User: The target is the phosphocarrier protein HPr from Gammaproteobacteria: MESFDFNITNENGLHTRPGALLVKACKVFSSSVTVTKGERTVNAKSLMKLMGLGICKNDQILVVVEGDDEAEAIVYLHGFLAELKG

The starting antibody Fv, numbered sequentially along each chain, is: VH: EVQLVESGGGLVQPGRSLRLSCTASGFRFNIYKMSWVRQAPGKGLEWVAEIWDEIWDNHTEYAESVKGRFTISRDDSKSIVYLQMNSLRTEDTALYYCTRTSSYQDFSIRIQYHWMDVWGKGTTVTVSS VL: DIQMTQSPSSVSASVGDRVTITCRASQSIGSELNWYQQKPGKAPKLLIYATRSLQSGVPSRFSGSGSGTDFTLTISSLQPEDFASYFCQQSYVYPRTFGGGTKVEME

A model of the two together, with the target as the first chain:
Amino acid sequence: MESFDFNITNENGLHTRPGALLVKACKVFSSSVTVTKGERTVNAKSLMKLMGLGICKNDQILVVVEGDDEAEAIVYLHGFLAELKG
Amino acid sequence: EVQLVESGGGLVQPGRSLRLSCTASGFRFNIYKMSWVRQAPGKGLEWVAEIWDEIWDNHTEYAESVKGRFTISRDDSKSIVYLQMNSLRTEDTALYYCTRTSSYQDFSIRIQYHWMDVWGKGTTVTVSS
Amino acid sequence: DIQMTQSPSSVSASVGDRVTITCRASQSIGSELNWYQQKPGKAPKLLIYATRSLQSGVPSRFSGSGSGTDFTLTISSLQPEDFASYFCQQSYVYPRTFGGGTKVEME
Repeated sequence: MESFDFNITNENGLHTRPGALLVKACKVFSSSVTVTKGERTVNAKSLMKLMGLGICKNDQILVVVEGDDEAEAIVYLHGFLAELKG
Repeated sequence: EVQLVESGGGLVQPGRSLRLSCTASGFRFNIYKMSWVRQAPGKGLEWVAEIWDEIWDNHTEYAESVKGRFTISRDDSKSIVYLQMNSLRTEDTALYYCTRTSSYQDFSIRIQYHWMDVWGKGTTVTVSS
Repeated sequence: DIQMTQSPSSVSASVGDRVTITCRASQSIGSELNWYQQKPGKAPKLLIYATRSLQSGVPSRFSGSGSGTDFTLTISSLQPEDFASYFCQQSYVYPRTFGGGTKVEME
């Protein structure tokens, strides 16, 4: 199990195309990926659930990755969130 | 074993076209950014182009000296990166390297660093009258 | 574009010498600077990333320092296998740009 906290820096948060891109990125990995905002945790491979969190710019989220490719996934996903625009 | 093997170099006349290929193996190709870097004989290194993974819709970036003439592309099903070089000039004469970009996130300052950690042996392009 | 000015262009040195190579960026790049080693007839090899982090397998005699615009690669005690060309490269913005290189050669 690997995890990191992240403060969302992009203007639209995870509500629009950035959210859909994050789901697409998570689906590359066989590991489970969850995102937590406050007390709510959802499967980050589900677009409907991820968008339901209402993640905006400046929100802090917790990303948890668990599975056979967790080490590769955590490095990629952290970099992905840091590169998000729009 | 992580490997990049370039091919497609050769001797061409100015104004002609050439397509380079880079075959990747030993890593999960579809999550890496890939680049071309060239080195003219006896000169330093020049970054040419970069292509991002398919999650980013294969976003591309180019050096100003090649913009509009060169096109970088990739085929993730074959693990191949291409460089289509049109309207070649004598100053494009170089050894062309394919590179893989790795990254590191510094959690304390939220900066993602990038570097080219795997290089092929290169393929030579000579543009001469 | 960010111009990377590397100096000296060459240095003659003997085994055991301390060698210092400098790299200056035309604007601040924070710590987003990499160093590559290239031996004749070979592809470049990553030496240092993020200013000071040694790539796996790189000996501890290599070190990097700096921030902002001024960066240094130091070889504390030159070894026979260290005679090569060294290039800095910024990864702060596109286009990625390299310094002009420093050739370290046997005196």

Model: Every structure and change in binding described here is predicted, not measured.

User: In which direction, if any, does heavy-chain Phe107Leu move binding?

Model: Predicted binding shows no real change. In CDR-H3, phenylalanine rests against the target's Phe4 and His78, while the smaller leucine keeps only His78. The Phe4 contact therefore seems dispensable. The starting design remains the running best.

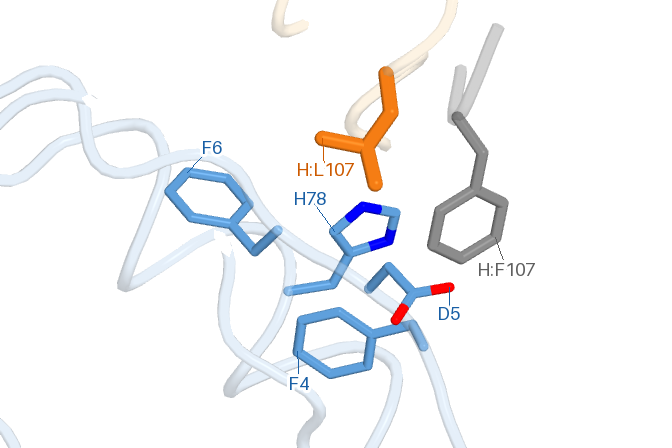
Heavy-chain Phe107Leu, with the old side chain gray, the new one orange, and target Phe4, Asp5, Phe6 and His78 blue. Only one of the repeated predictions is pictured each time, with dashes for its possible hydrogen bonds; the text follows the consensus of the predictions, so the two can differ.

User: Would you expect heavy-chain Asp57Arg to loosen the binder's hold?

Model: Yes, the predicted hold loosens sharply. This CDR-H2 aspartate forms salt bridges with the target's Arg17 and Lys24, and the variant has no reliable pose. Arginine probably replaces both attractions with repulsion.

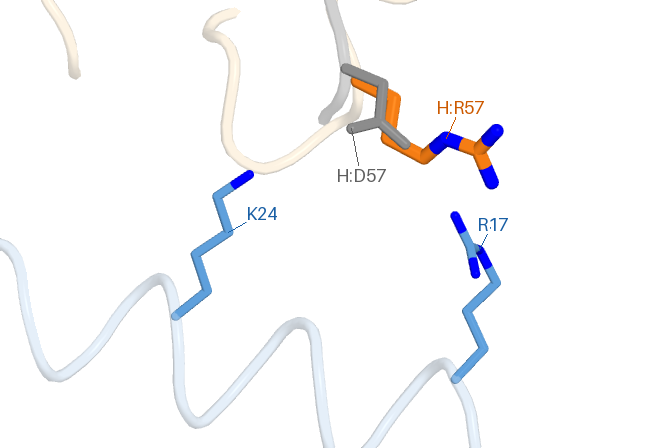
Heavy-chain Asp57Arg beside target Arg17 and Lys24.

User: Is heavy-chain Ser103Met an upgrade?

Model: No, more of a sidegrade in predicted binding. The CDR-H3 serine only grazes target Val75. Methionine reaches target Gly79 and Glu83, but heavy-chain Gln112 loses its own contact with Gly79, so gain and loss may cancel. Serine stays.

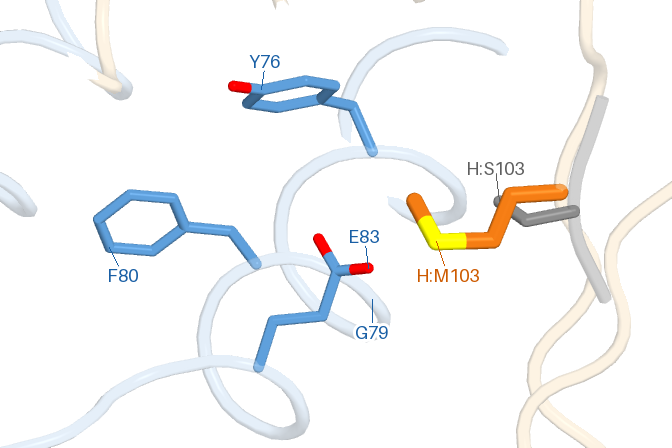
Heavy-chain Ser103Met with target Tyr76, Gly79, Phe80 and Glu83.

User: By your best estimate, does heavy-chain Glu54Gln strengthen, weaken or preserve binding?

Model: It preserves it, by this prediction. Both residues hydrogen-bond to target Lys24 through the CDR-H2 backbone, which likely explains why removing the side chain's charge matters little. The running best is unchanged.

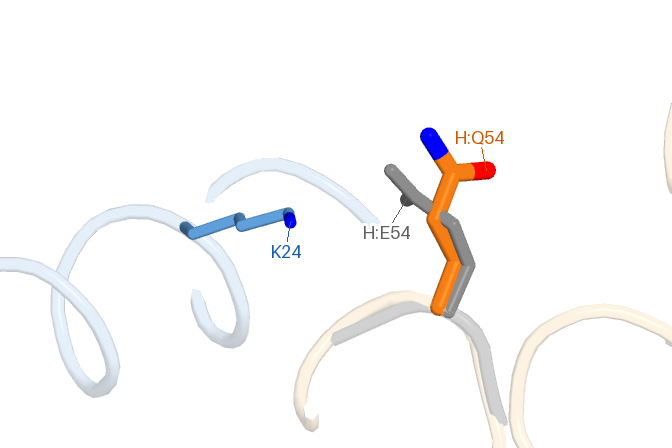
Heavy-chain Glu54Gln beside target Lys24.

User: Is binding diminished in the heavy-chain Arg28Tyr variant?

Model: Yes, predicted binding is greatly diminished. From CDR-H1, arginine forms salt bridges with the target's Asp69 and Glu72, hydrogen-bonds to the Val28 backbone, and lies against Phe29 and Glu72. The variant cannot be placed with confidence. A rigid, neutral ring presumably cannot serve this acidic patch as a long, positive side chain does.

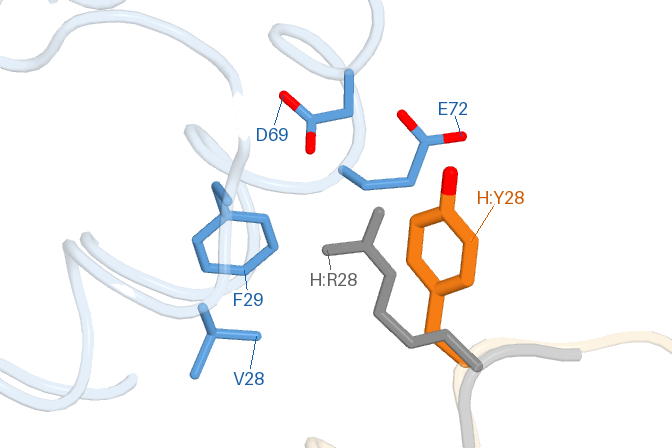
Heavy-chain Arg28Tyr with target Val28, Phe29, Asp69 and Glu72.

User: Which way, if any, does binding shift with heavy-chain Ile55Glu?

Model: Steeply downward, in the prediction. This CDR-H2 isoleucine nestles among Ala25, Val28, Tyr76 and Phe80 on the target's helices. Glutamate yields no dependable pose, probably because burying a charge in that hydrophobic patch is costly.

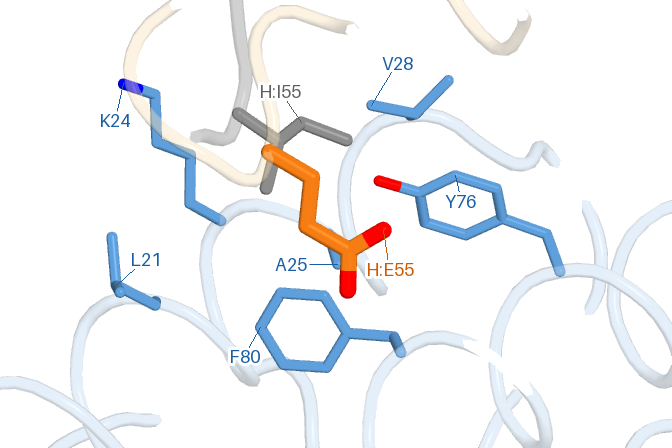
Heavy-chain Ile55Glu laid onto the earlier design's pose, with target Ala25, Val28, Tyr76 and Phe80.

User: Would heavy-chain Lys33Asn loosen the hold on the target?

Model: Yes, it is expected to loosen it greatly. The CDR-H1 lysine makes a salt bridge with target Glu83, and the variant's placement is uncertain. Asparagine is shorter and uncharged, so losing that pairing is the likely cause.

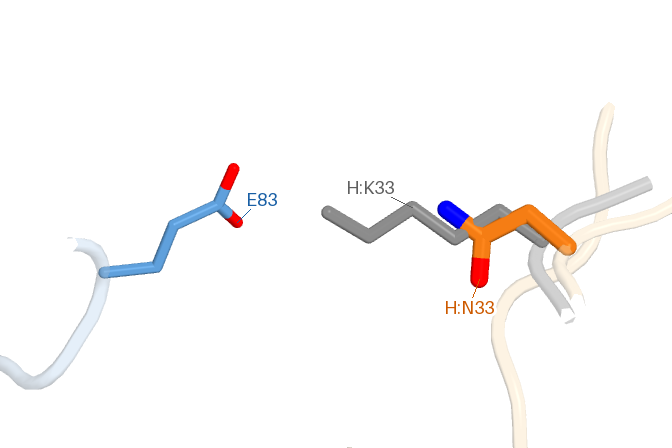
Heavy-chain Lys33Asn beside target Glu83.

User: Is heavy-chain Lys33His an upgrade?

Model: No, a large predicted downgrade, again without a trustworthy pose. Histidine is mostly uncharged near neutral pH and lacks lysine's reach. Together, the two substitutions suggest that target Glu83 needs a long, positive partner, and lysine stays.

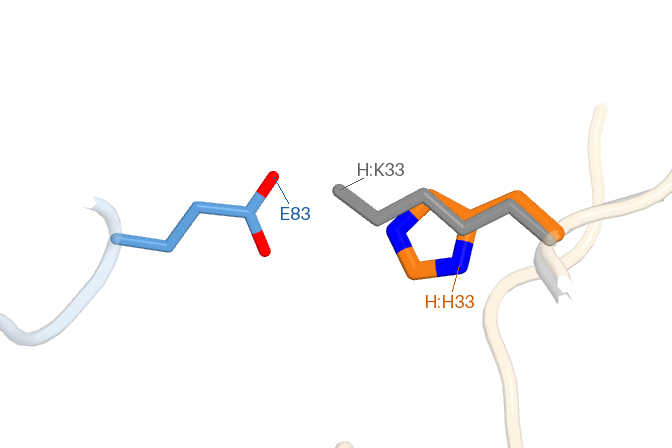
Heavy-chain Lys33His beside target Glu83.

User: Would you estimate that heavy-chain Ile55Asp strengthens, weakens or preserves binding?

Model: It weakens it severely, by the computed estimate. No convincing pose emerges. Like glutamate, aspartate would bring a negative charge to the target's hydrophobic patch, with even less nonpolar surface to replace isoleucine's.

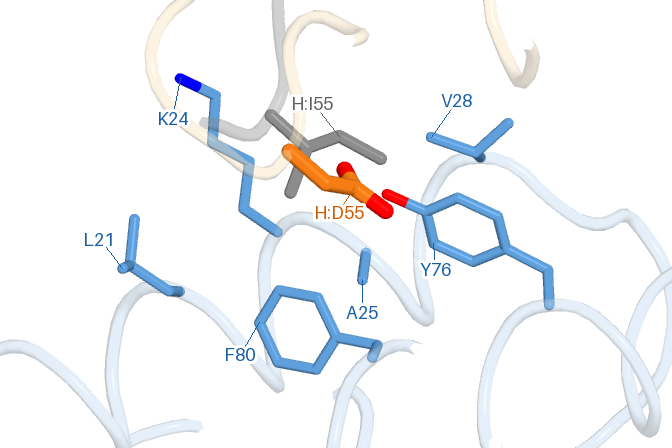
Heavy-chain Ile55Asp laid onto the earlier design's pose, with target Ala25, Val28, Tyr76 and Phe80.

User: Is binding diminished with heavy-chain Gln105Tyr?

Model: No, predicted binding is enhanced. The CDR-H3 glutamine sits against the target's His78 and Ala82. Tyrosine keeps both contacts and also reaches Phe6 on a target strand, so its broad ring plausibly covers this surface more fully. This variant becomes the running best.

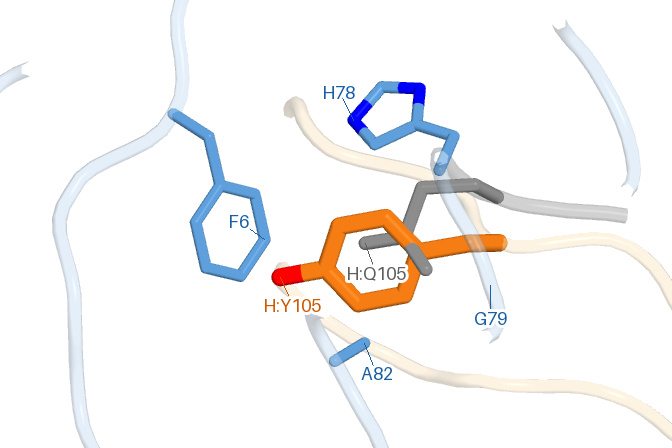
Heavy-chain Gln105Tyr with target Phe6, His78, Gly79 and Ala82.

User: On that background, which way does heavy-chain Glu54Lys move binding?

Model: In neither direction, by the prediction. The backbone hydrogen bond to target Lys24 survives even a charge reversal, further evidence that this side chain contributes little. The substitution is not carried forward.

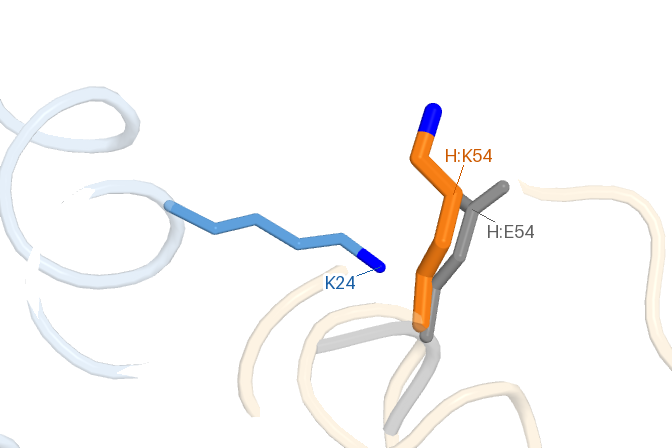
Heavy-chain Glu54Lys beside target Lys24.

User: Would you expect heavy-chain Glu54Ser to loosen the hold?

Model: No, the modelled hold is about the same. Serine loses the backbone hydrogen bond and only brushes target Lys24, while heavy-chain Phe107 picks up a contact with target Asp5. Either the bond is worth little or the new contact compensates. Glutamate stays.

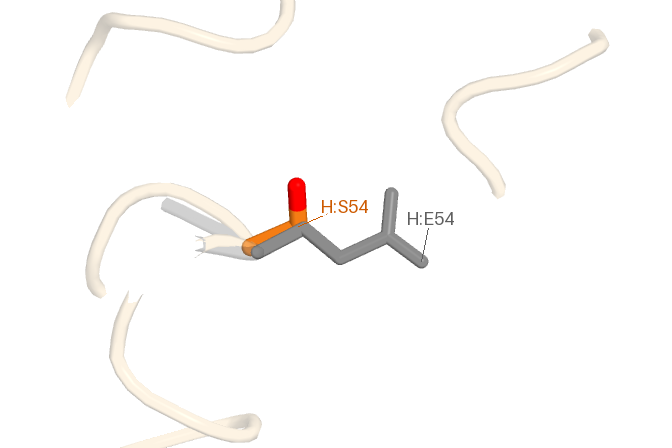
Heavy-chain Glu54Ser, with no target residue near enough to be drawn.

User: Is heavy-chain Gln112Leu an upgrade?

Model: Yes, a large upgrade in predicted binding. This CDR-H3 glutamine touches target Gly79 and Glu83. Leucine keeps only Glu83, but heavy-chain Trp52 now presses against that glutamate too. More nonpolar surroundings might reinforce its salt bridge with heavy-chain Lys33, though the contacts alone do not explain so large a gain. Leu112 joins Tyr105 in the running best.

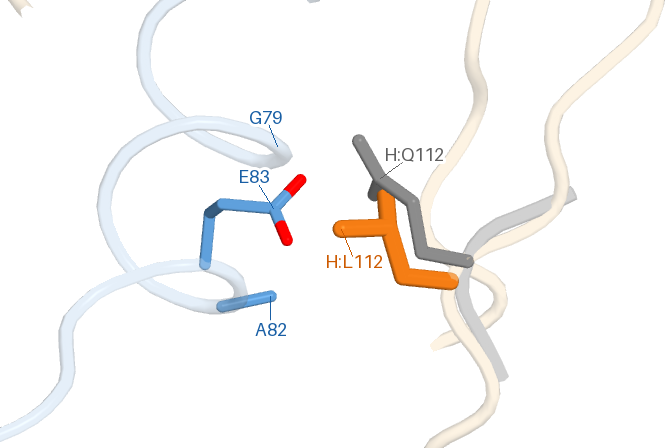
Heavy-chain Gln112Leu with target Gly79, Ala82 and Glu83.

User: What is your estimate for heavy-chain Tyr32Arg: stronger, weaker or preserved binding?

Model: Preserved, by this prediction. The CDR-H1 tyrosine scarcely meets target Glu72, and arginine makes no lasting contact with the target. A nearby opposite charge evidently does not guarantee a salt bridge. Tyrosine stays.

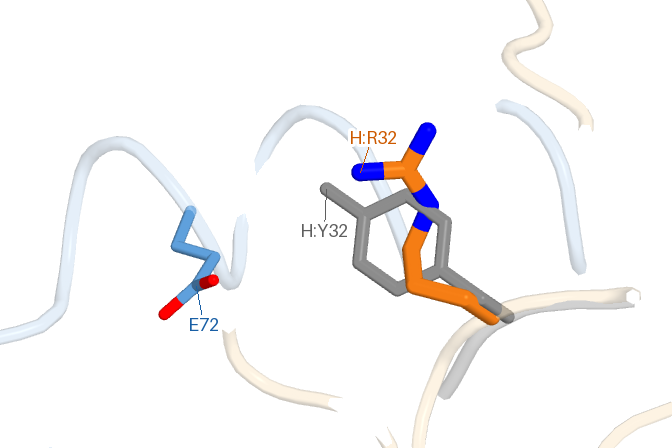
Heavy-chain Tyr32Arg beside target Glu72.

User: Is binding diminished in the heavy-chain Phe107Ser variant?

Model: No, it is predicted to be enhanced. In the running best, phenylalanine leans only on target His78, which serine hardly reaches. The contacts do not explain the gain. A small polar residue may suit this spot better than a bulky hydrophobic one, which would fit leucine's neutral result, although that step had a different background. Ser107 enters the running best.

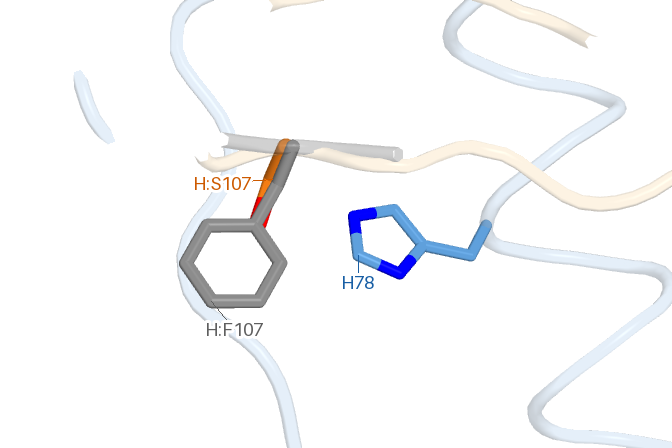
Heavy-chain Phe107Ser beside target His78.

User: In which direction, if any, does heavy-chain Asp53Ser shift binding?

Model: No clear shift is predicted. The CDR-H2 aspartate hydrogen-bonds to target Tyr76 and lies against it, whereas serine just skims it. The backbone of heavy-chain Ile55 gains a hydrogen bond to target Lys24, perhaps offsetting the loss. The running best keeps aspartate.

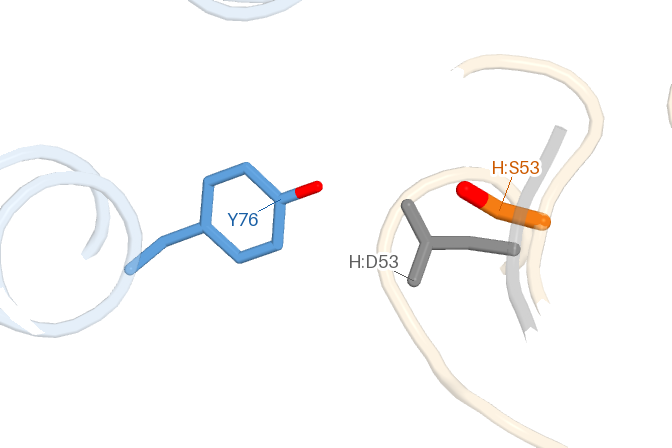
Heavy-chain Asp53Ser beside target Tyr76.

User: Would heavy-chain Ile55Lys loosen the hold?

Model: Yes, the predicted hold loosens. Lysine still meets the target's Ala25, Val28 and Tyr76, but trades Phe80 for Lys24, and heavy-chain Glu54 loses its backbone hydrogen bond to Lys24. Lysine's long carbon chain may partly mimic isoleucine, making the penalty milder than for the acidic substitutions. Isoleucine stays.

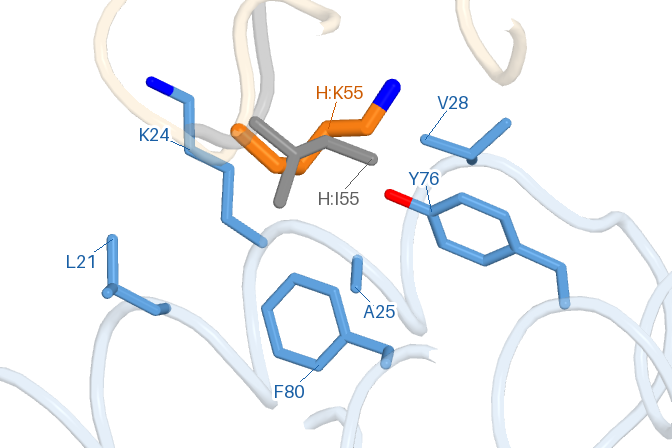
Heavy-chain Ile55Lys with target Lys24, Ala25, Val28, Tyr76 and Phe80.

User: Which design is best overall?

Model: The one carrying heavy-chain Gln105Tyr, Phe107Ser and Gln112Leu. Its predicted binding is far better than the starting design's, and its interface is modelled with confidence.

Its sequence is: VH: EVQLVESGGGLVQPGRSLRLSCTASGFRFNIYKMSWVRQAPGKGLEWVAEIWDEIWDNHTEYAESVKGRFTISRDDSKSIVYLQMNSLRTEDTALYYCTRTSSYYDSSIRILYHWMDVWGKGTTVTVSS VL: DIQMTQSPSSVSASVGDRVTITCRASQSIGSELNWYQQKPGKAPKLLIYATRSLQSGVPSRFSGSGSGTDFTLTISSLQPEDFASYFCQQSYVYPRTFGGGTKVEME

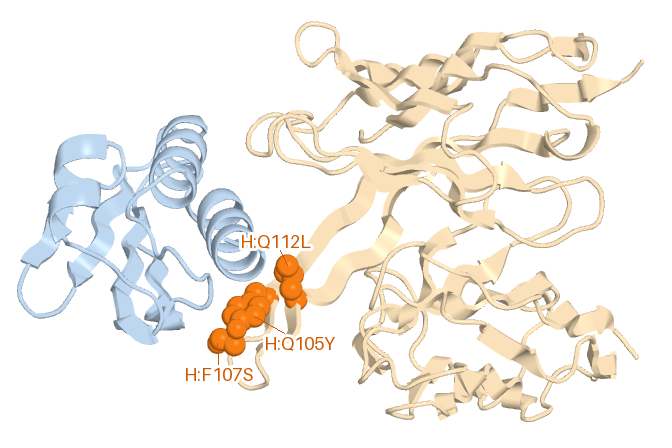
The final complex, with the target pale blue, the binder pale orange, and side chains that differ from the start as orange spheres.

User: What does this target want from a binder?

Model: The predictions favor a hydrophobic center with complementary charges around it, all supplied here by the heavy chain. Ile55 provides the nonpolar side chain for the patch formed by target Ala25, Val28, Tyr76 and Phe80. Heavy-chain Ile31, Trp52 and Trp56 add packing, though no step tests them.

Among the charges, they favor heavy-chain Arg28 facing target Asp69 and Glu72, heavy-chain Lys33 facing target Glu83, and heavy-chain Asp57 facing target Arg17 and Lys24. In CDR-H3, they prefer an aromatic tyrosine at 105, a nonpolar leucine at 112 and a small, polar serine at 107. Heavy-chain positions 32, 53, 54 and 103 tolerate the substitutions tried, without benefit.

The changes to avoid, by these predictions, are putting a charge of either sign at heavy-chain position 55 and removing or reversing the charges at 28, 33 and 57.